# Changes to a minibinder for a Campylobacter HTH domain protein

Target, an HTH domain protein from Campylobacter: MDPKDFLASHDIAPTALRVQIVQILSEKKCPVSYDELVEQTGANKTTIYRNIALLEEKNLIITSENNHKSFYELTDGAKAYFVCESCHKMEEISMPALSQKNVKSVLVRGLCEKCGG

Starting binder: GKFSADELEIEIKILPDKEDPRKALERMDYEGILKIVSPIIEELSKMGYIAESIDIVVDDDDGNMFHIIIRVKKKKKKKKKG

Modelled complex:
Amino acid sequence: MDPKDFLASHDIAPTALRVQIVQILSEKKCPVSYDELVEQTGANKTTIYRNIALLEEKNLIITSENNHKSFYELTDGAKAYFVCESCHKMEEISMPALSQKNVKSVLVRGLCEKCGG
Amino acid sequence: GKFSADELEIEIKILPDKEDPRKALERMDYEGILKIVSPIIEELSKMGYIAESIDIVVDDDDGNMFHIIIRVKKKKKKKKKG
């Protein structure tokens, strides 16, 4: 996906930072933390927060929580993830519910084999 | 499987088409909820889980989506043949 075209098609001005945020979210296999977005873009936290809020308002990102931290993923890329509640590792998984039109994210929380067993 | 937990929590995030999620939820009947949930429960049943609860949540701070939360638990072993 081209991040510039993605933003423009949703009536969002494709500033350099917004393009960078969408690019990072589209490239990662798992949801991306707020701190990683700050680190990868080099923008200050308030600026990242404001742009995340804009994208949330437009329904372009999904917010989830892992270990009391916010993580973000694109609504367009509807994916399922497993999160270990002990070590907090995330892994993309297959999930049949993703075939339903309005389902945008499936997150499974449990214990991985290492932590559970 | 890759999962070794006795219990899992599955959070499904749904974005209704261009409307307030509370209104979308009011129009969604029990059959509509089951259509989303049943494939997940079937897959988890193959792995030895049964559903304990299904909850639907609309967060006032995130008014664009609603969540279905499924909690599952490993099945008890069947009684042995007598």

All structures and outcomes described here are model predictions, and none was measured in an experiment.

## The N-terminal loop and first strand

Status of Lys2→Pro, Phe3→Trp and Ser4→Phe: predicted affinity was about the same as for the starting binder, which remained the working design. In the binder's N-terminal loop, Pro2 settled against target Phe82, while Trp3 left that ring for target Ile93 and Met95 and kept Val108. Phe4 lost the serine's hydrogen bonds to target Leu111 and Cys112. New nonpolar contact may have offset the lost bonds.

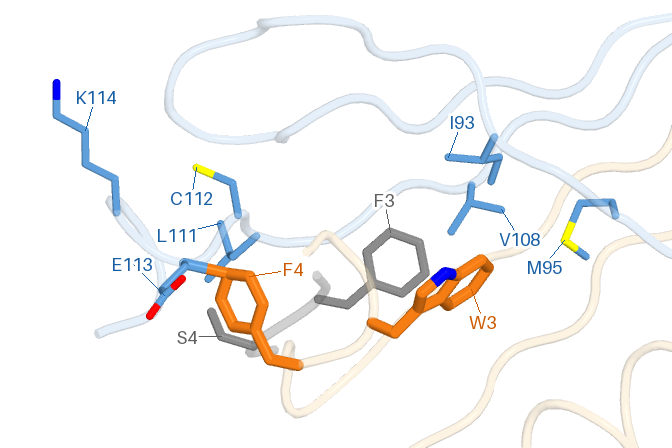
Ser4→Phe and Phe3→Trp near target Ile93, Met95, Val108 and Leu111, with old side chains gray, new ones orange and target residues blue. Dashes in these pictures mark polar contacts in a single prediction; some don't hold up in repeat predictions, and the text doesn't count them.

Note on Ile10→Val and Asp17→Pro: together they sharply weakened predicted affinity. Val10, in the binder's first strand, still rested on target Val108. In the following loop, Pro17 gave up the aspartate's salt bridge to target Lys101. Proline also restricts the backbone, making it the likelier cause, though the changes were not separated.

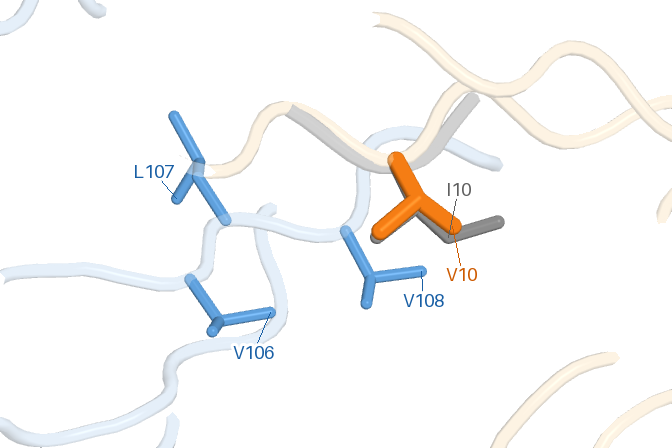
Ile10→Val beside target Val106, Leu107 and Val108.

With Ala5→Gln, Glu11→Arg and Lys35→Ala in the binder, predicted binding went down steeply. Glu11 had formed a salt bridge with target Arg109; Arg11 kept the backbone pairing with target Leu107 but put two positive charges side by side, a plausible penalty. Gln5 lost the alanine's fit against target Gly110 and Leu111. Position 35, in the second helix, only grazed the target either way.

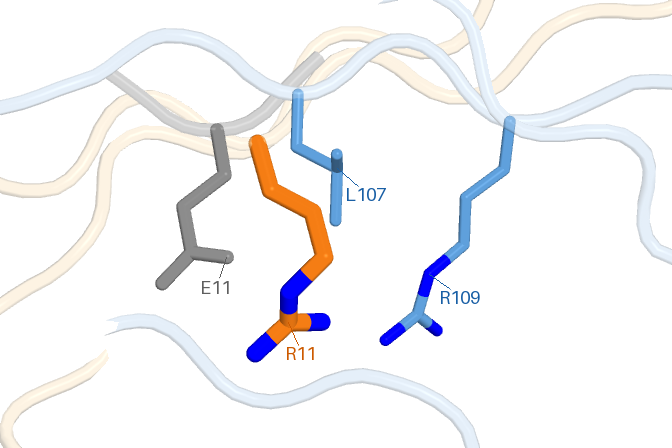
Glu11→Arg with target Leu107 and Arg109.

## The loops flanking the strand

For the Ala5→Ser and Asp62→Gln variant, predicted affinity rose, and it became the working design. Ser5 was small enough to stay against target Gly110 and Leu111. Loop residue Asp62 had made no lasting contact, whereas the longer, neutral glutamine hydrogen-bonded to the backbone of target Ile61. Binder Glu9 also gained a salt bridge to target Arg109. These polar links may explain the gain.

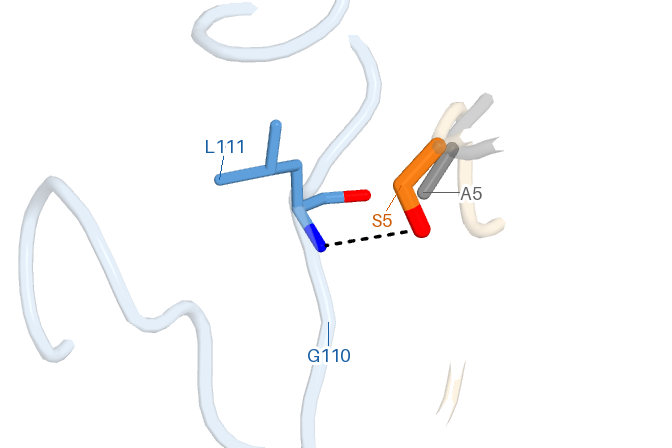
Ala5→Ser next to target Gly110 and Leu111.

Status of Gly1→Asp, Lys13→Asn, Lys35→Ser and Ile40→Val: predicted affinity diminished versus the working design. Asn13 preserved the strand pairing and hydrogen-bonded to target Ser105, but lacked the lysine's reach to target Ile62 and Thr63. Asp1 lost a backbone bond to target Glu91, and binder Gln62 lost its bond to target Ile61. Val40 kept the isoleucine's partners, and a new bond from Ser35 to target Gln100 apparently did not compensate.

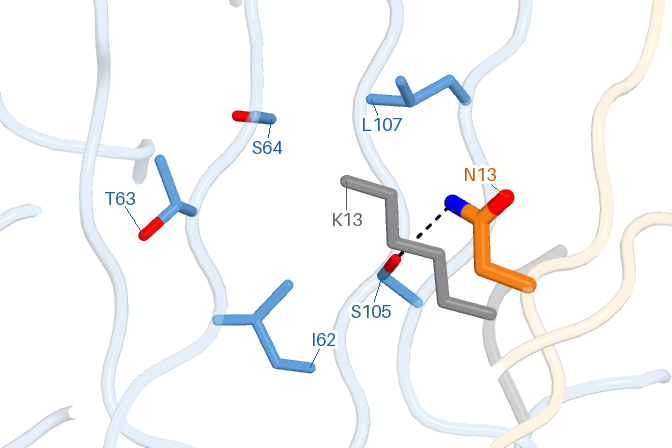
Lys13→Asn among target Ile62, Thr63 and Ser105.

Note on Ser4→Asp, Leu8→Gln and Ile14→Tyr: they greatly weakened predicted affinity. The binder took a different pose, in which none of the three held a contact. Leu8 had covered target Val108, Ile14 had lain against target Asn102 and Val103, and Ser4 had bonded to target Leu111. Making one hydrophobic strand residue polar and another bulky could have dislodged the strand.

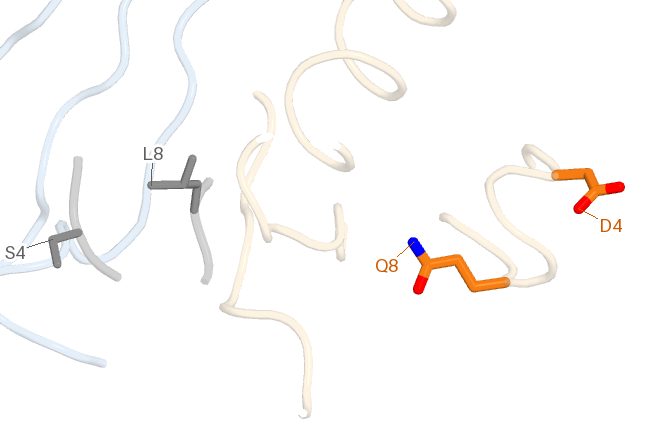
Ser4→Asp and Leu8→Gln, with the old binder overlaid on the new pose and no target residues drawn.

When the binder carried Lys2→His, Phe3→Ala, Lys13→Met and Gln62→Asn, predicted binding dropped a long way. Ala3 was too small to cover target Phe82 and Val108, and His2 left target Glu113. Met13 kept only the backbone pairing, losing the lysine's contacts with target Ile62 and Thr63, while the shorter Asn62 no longer reached target Ile61. Both ends of the interface thinned, so no single change could be blamed.

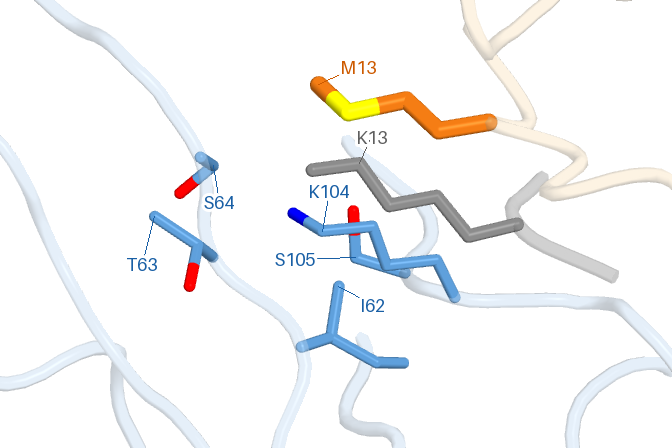
Lys13→Met with target Ile62, Thr63, Lys104 and Ser105.

For the Lys2→Pro and Gly32→Ile variant, predicted affinity stayed about level, and the working design was kept. Pro2 exchanged the lysine's contact with target Glu113 for one with Phe82, seemingly an even trade. Position 32, in the second helix, had no lasting contact with either side chain.

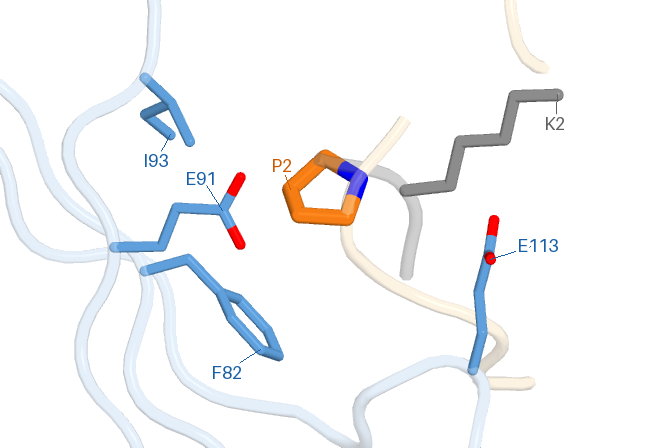
Lys2→Pro near target Phe82, Glu91, Ile93 and Glu113.

## The second helix and third strand

Status of Lys2→Pro, Ile40→Phe and Asp61→Arg: predicted affinity improved, and all three were carried forward. Phe40 kept the helix's contacts with target Met95 and Ala97 and extended to Val106, filling more of that hydrophobic patch. Asp61 had held no contact, but Arg61 formed a salt bridge with target Glu56. Pro2 lay on target Ile93. Since that proline had appeared in two level variants, the other changes were the likelier contributors.

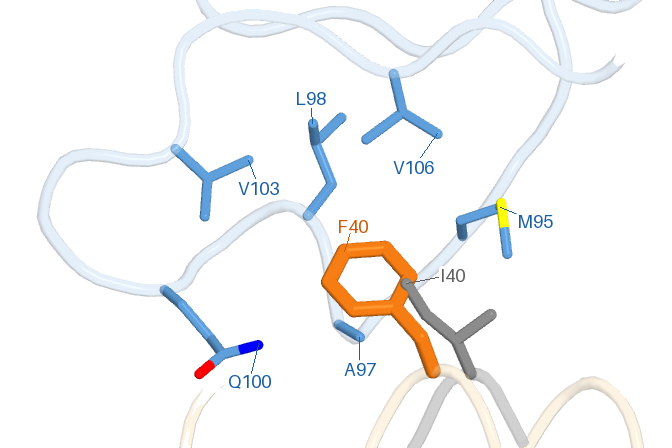
Ile40→Phe among target Met95, Ala97, Val103 and Val106.

Note on Ile10→Val, Glu11→Asp, Glu52→Thr and Met65→Phe: they improved predicted affinity and gave a new working design. Met65, in the third strand, had only brushed target Ile62; the phenylalanine ring lay against target Asn59, Ile62, Thr75 and Lys104, the most evident gain. Val10 stayed on target Val108, Asp11 kept the salt bridge to target Arg109, and Thr52 made no lasting contact. Val10's presence here strengthened the suspicion that Pro17 had caused the earlier drop.

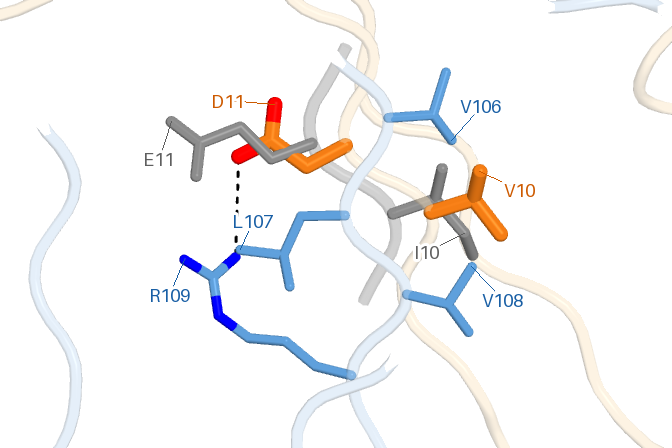
Glu11→Asp and Ile10→Val along target Val106, Leu107, Val108 and Arg109.

## Along the paired strands

With Ser4→Asn, Ser5→Trp, Lys13→Ala and Leu44→Tyr, predicted binding went down. The pose shifted: Asn4 and Trp5 lost the serines' bonds to target Leu111, and Ala13 lost even its backbone pairing with target Lys104 and Ser105. Helix residue 44 moved from target Met95 to Phe82 and Val108. The larger side chains may have displaced a strand already loosened by removing the lysine.

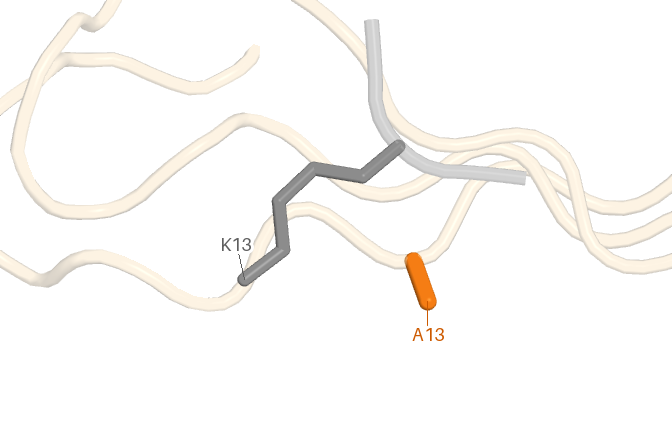
Lys13→Ala, with the old binder superimposed on the new pose and no target residues drawn.

For the Glu7→Asn, Ile14→Val and Ile56→Val variant, predicted affinity held roughly level, and the changes were not kept. Val14 still touched target Asn102 but no longer Val103, so a slightly smaller branched residue seemed tolerable. Strand positions 7 and 56 had little or no target contact before or after.

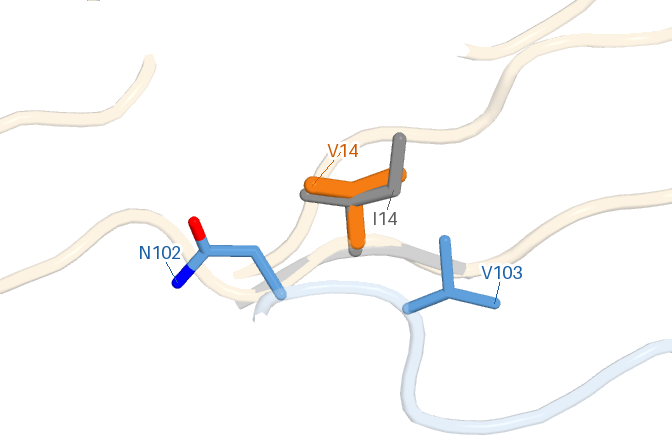
Ile14→Val beside target Asn102 and Val103.

Status of Glu9→Gln and Pro39→Asn: predicted affinity was about unchanged, and the working design stood. Gln9 kept its backbone bond to target Arg109 but gave up the salt bridge. In the helix, Asn39 hydrogen-bonded to target Gln100, which the proline had only skimmed. Either the effects cancelled, or binder Asp11 sufficed as the arginine's charged partner.

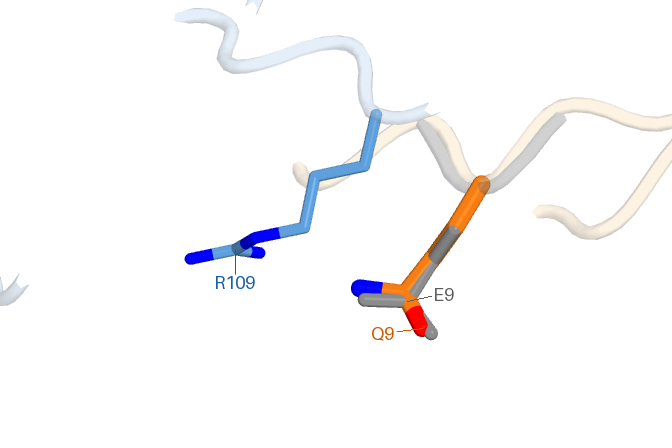
Glu9→Gln with target Arg109.

Note on Glu9→Pro, Ile12→Met and Lys35→Arg: they weakened predicted affinity severely. The binder adopted another pose, with all three residues out of lasting contact. Glu9 had paired with target Arg109, and Ile12 had sat on target Val103 and Val106. Unlike glutamine, proline has no backbone NH to donate and fits poorly in a strand, so it may have broken the pairing.

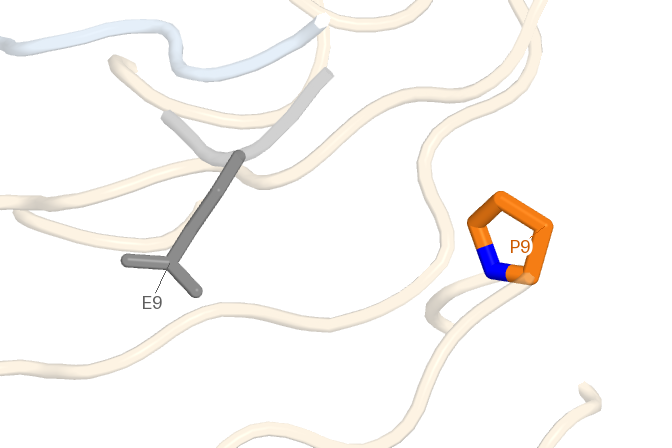
Glu9→Pro, with the old binder laid over the new pose and no target residues drawn.

## The edges of the interface

When the binder carried Gly1→Ala, Ser4→Pro, Ile12→Val and Gln62→Val, predicted binding declined. Pro4 touched the target's C-terminal residues but lost the backbone bond to Leu111. Val62 could not reproduce the glutamine's bonds to target Ile61 and Thr63, and binder Asn64 and Phe65 both lost target Asn59. Val12 kept its partners and position 1 had scarcely been involved, which suggested that the cost lay in the loops around positions 4 and 62.

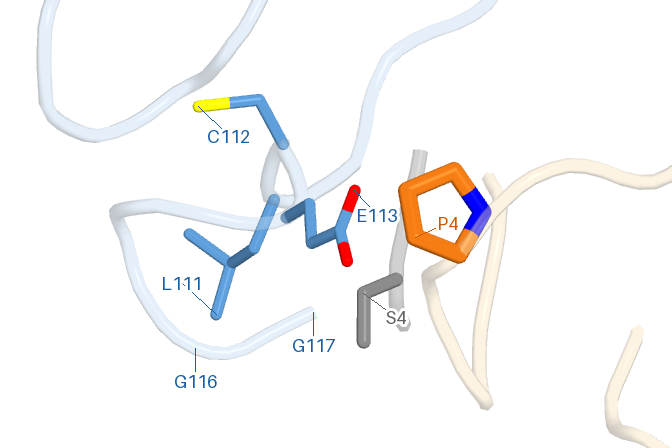
Ser4→Pro near target Leu111, Cys112, Glu113 and Gly117.

For the Phe3→Trp, Pro39→Val, Ile41→Val and Lys74→Arg variant, predicted affinity stayed about level, so none was adopted. Trp3 added target Ile93 and Val108 to its contact with Phe82, and Val39 met target Pro96 and Leu98. Positions 41 and 74 remained uninvolved. The gains may have been offset elsewhere, as binder Lys13 lost its bond to target Thr63 and binder Asp17 its salt bridge to target Lys101.

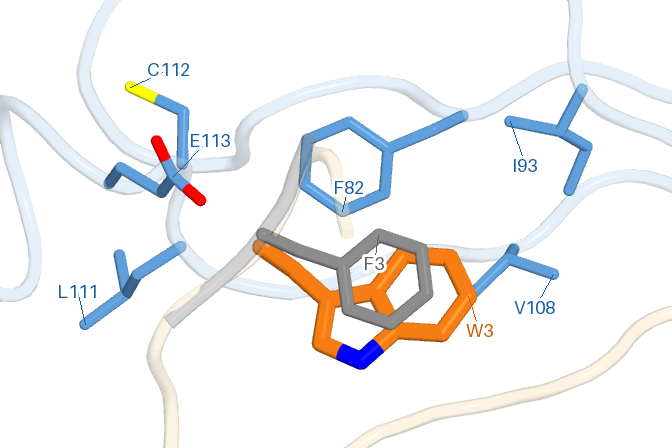
Phe3→Trp among target Phe82, Ile93 and Val108.

Status of Phe3→Trp, Ser4→Phe, Asp17→Pro and Phe65→Ile: predicted affinity was far below that of the working design. Trp3 again spread over the target's nonpolar surface, and Phe4 kept the backbone bond to target Leu111. Pro17 lost target Lys101 and Asn102, while Ile65 retained only a trace of the ring's contacts. The first two changes had been tolerated before, which pointed to the latter two. Because the Lys101 salt bridge had also disappeared in a level variant, its loss alone was probably not the explanation.

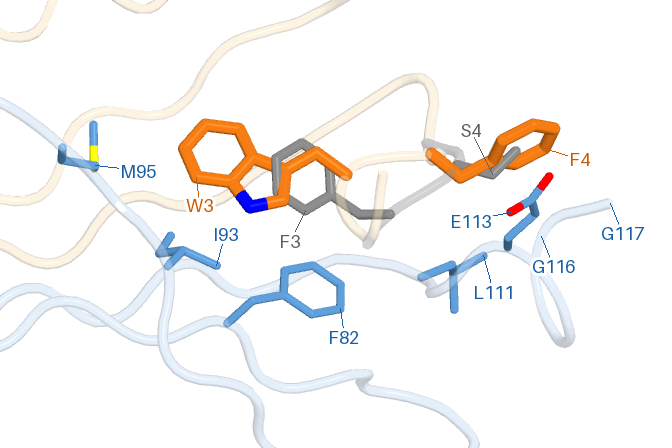
Ser4→Phe and Phe3→Trp near target Phe82, Ile93, Leu111 and Glu113.

Note on Pro2→Tyr, Leu8→Tyr, Pro16→Phe and Pro39→Asp: they weakened predicted affinity. Each added contact: Tyr2 with target Phe82, Glu91 and Ile93, Tyr8 with target Phe82 and Gly110, Phe16 with target Asn102, and Asp39 with target Gln100. However, binder Phe3 lost target Phe82, and binder Ser4 and Ser5 lost their bonds to target Leu111. The tyrosines may have crowded the N-terminal loop out of place.

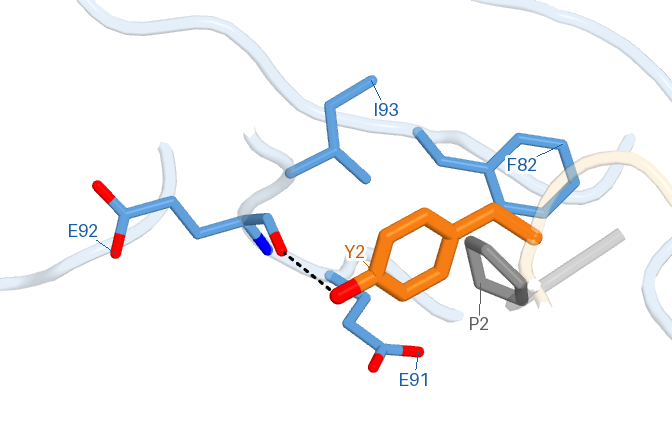
Pro2→Tyr beside target Phe82, Glu91 and Ile93.

## What the target asks of a binder

The best design was the working design reached with Ile10→Val, Glu11→Asp, Glu52→Thr and Met65→Phe, which also carried Lys2→Pro, Ala5→Ser, Ile40→Phe, Asp61→Arg and Asp62→Gln. Its interface was confidently modelled, and its predicted affinity was far above that of the starting binder.

Its sequence: GPFSSDELEVDIKILPDKEDPRKALERMDYEGILKIVSPFIEELSKMGYIATSIDIVVDDRQGNFFHIIIRVKKKKKKKKKG

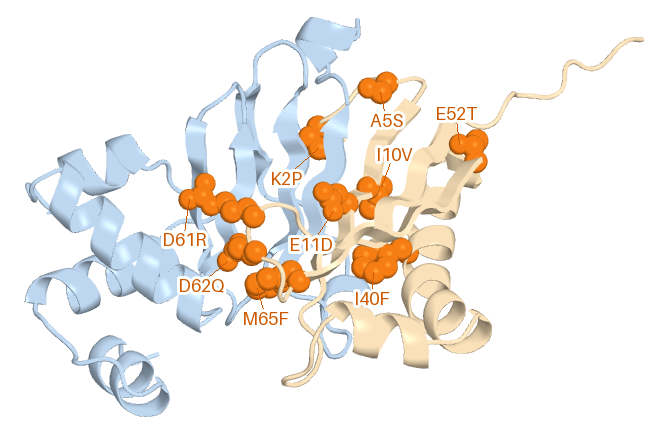
The whole final complex, with the target pale blue, the binder pale orange and side chains that differ from the start as orange spheres.

Because changes always came in groups, the preferences at single positions are inferences. Above all, the predictions favored an unbroken binder strand, with residues 9 to 15 pairing backbone to backbone along target Asn102 to Arg109. Moderate-sized aliphatic side chains at binder positions 8, 10, 12 and 14 suited target Val103, Val106 and Val108. They also favored an acid at binder position 11 facing target Arg109, and lysine at 13, whose length reached target Ile62 and Thr63.

Around that strand, the predictions favored aromatic rings at binder position 3 against target Phe82, at 40 against target Met95, Ala97 and Val106, and at 65 against target Ile62 and its neighbors. Polar support came from binder Ser4 and a small residue at 5 near target Leu111, binder Asp17 near target Lys101, binder Arg61 opposite target Glu56, and binder Gln62 bonding to the target backbone at Ile61 and Thr63.

The predictions argued against proline at binder positions 9 or 17, a positive charge at 11, large residues at 5, a polar or aromatic residue at 8, and replacing Lys13 or Gln62. Extra bulk at the edges brought no predicted gain when established hydrogen bonds were lost along with it.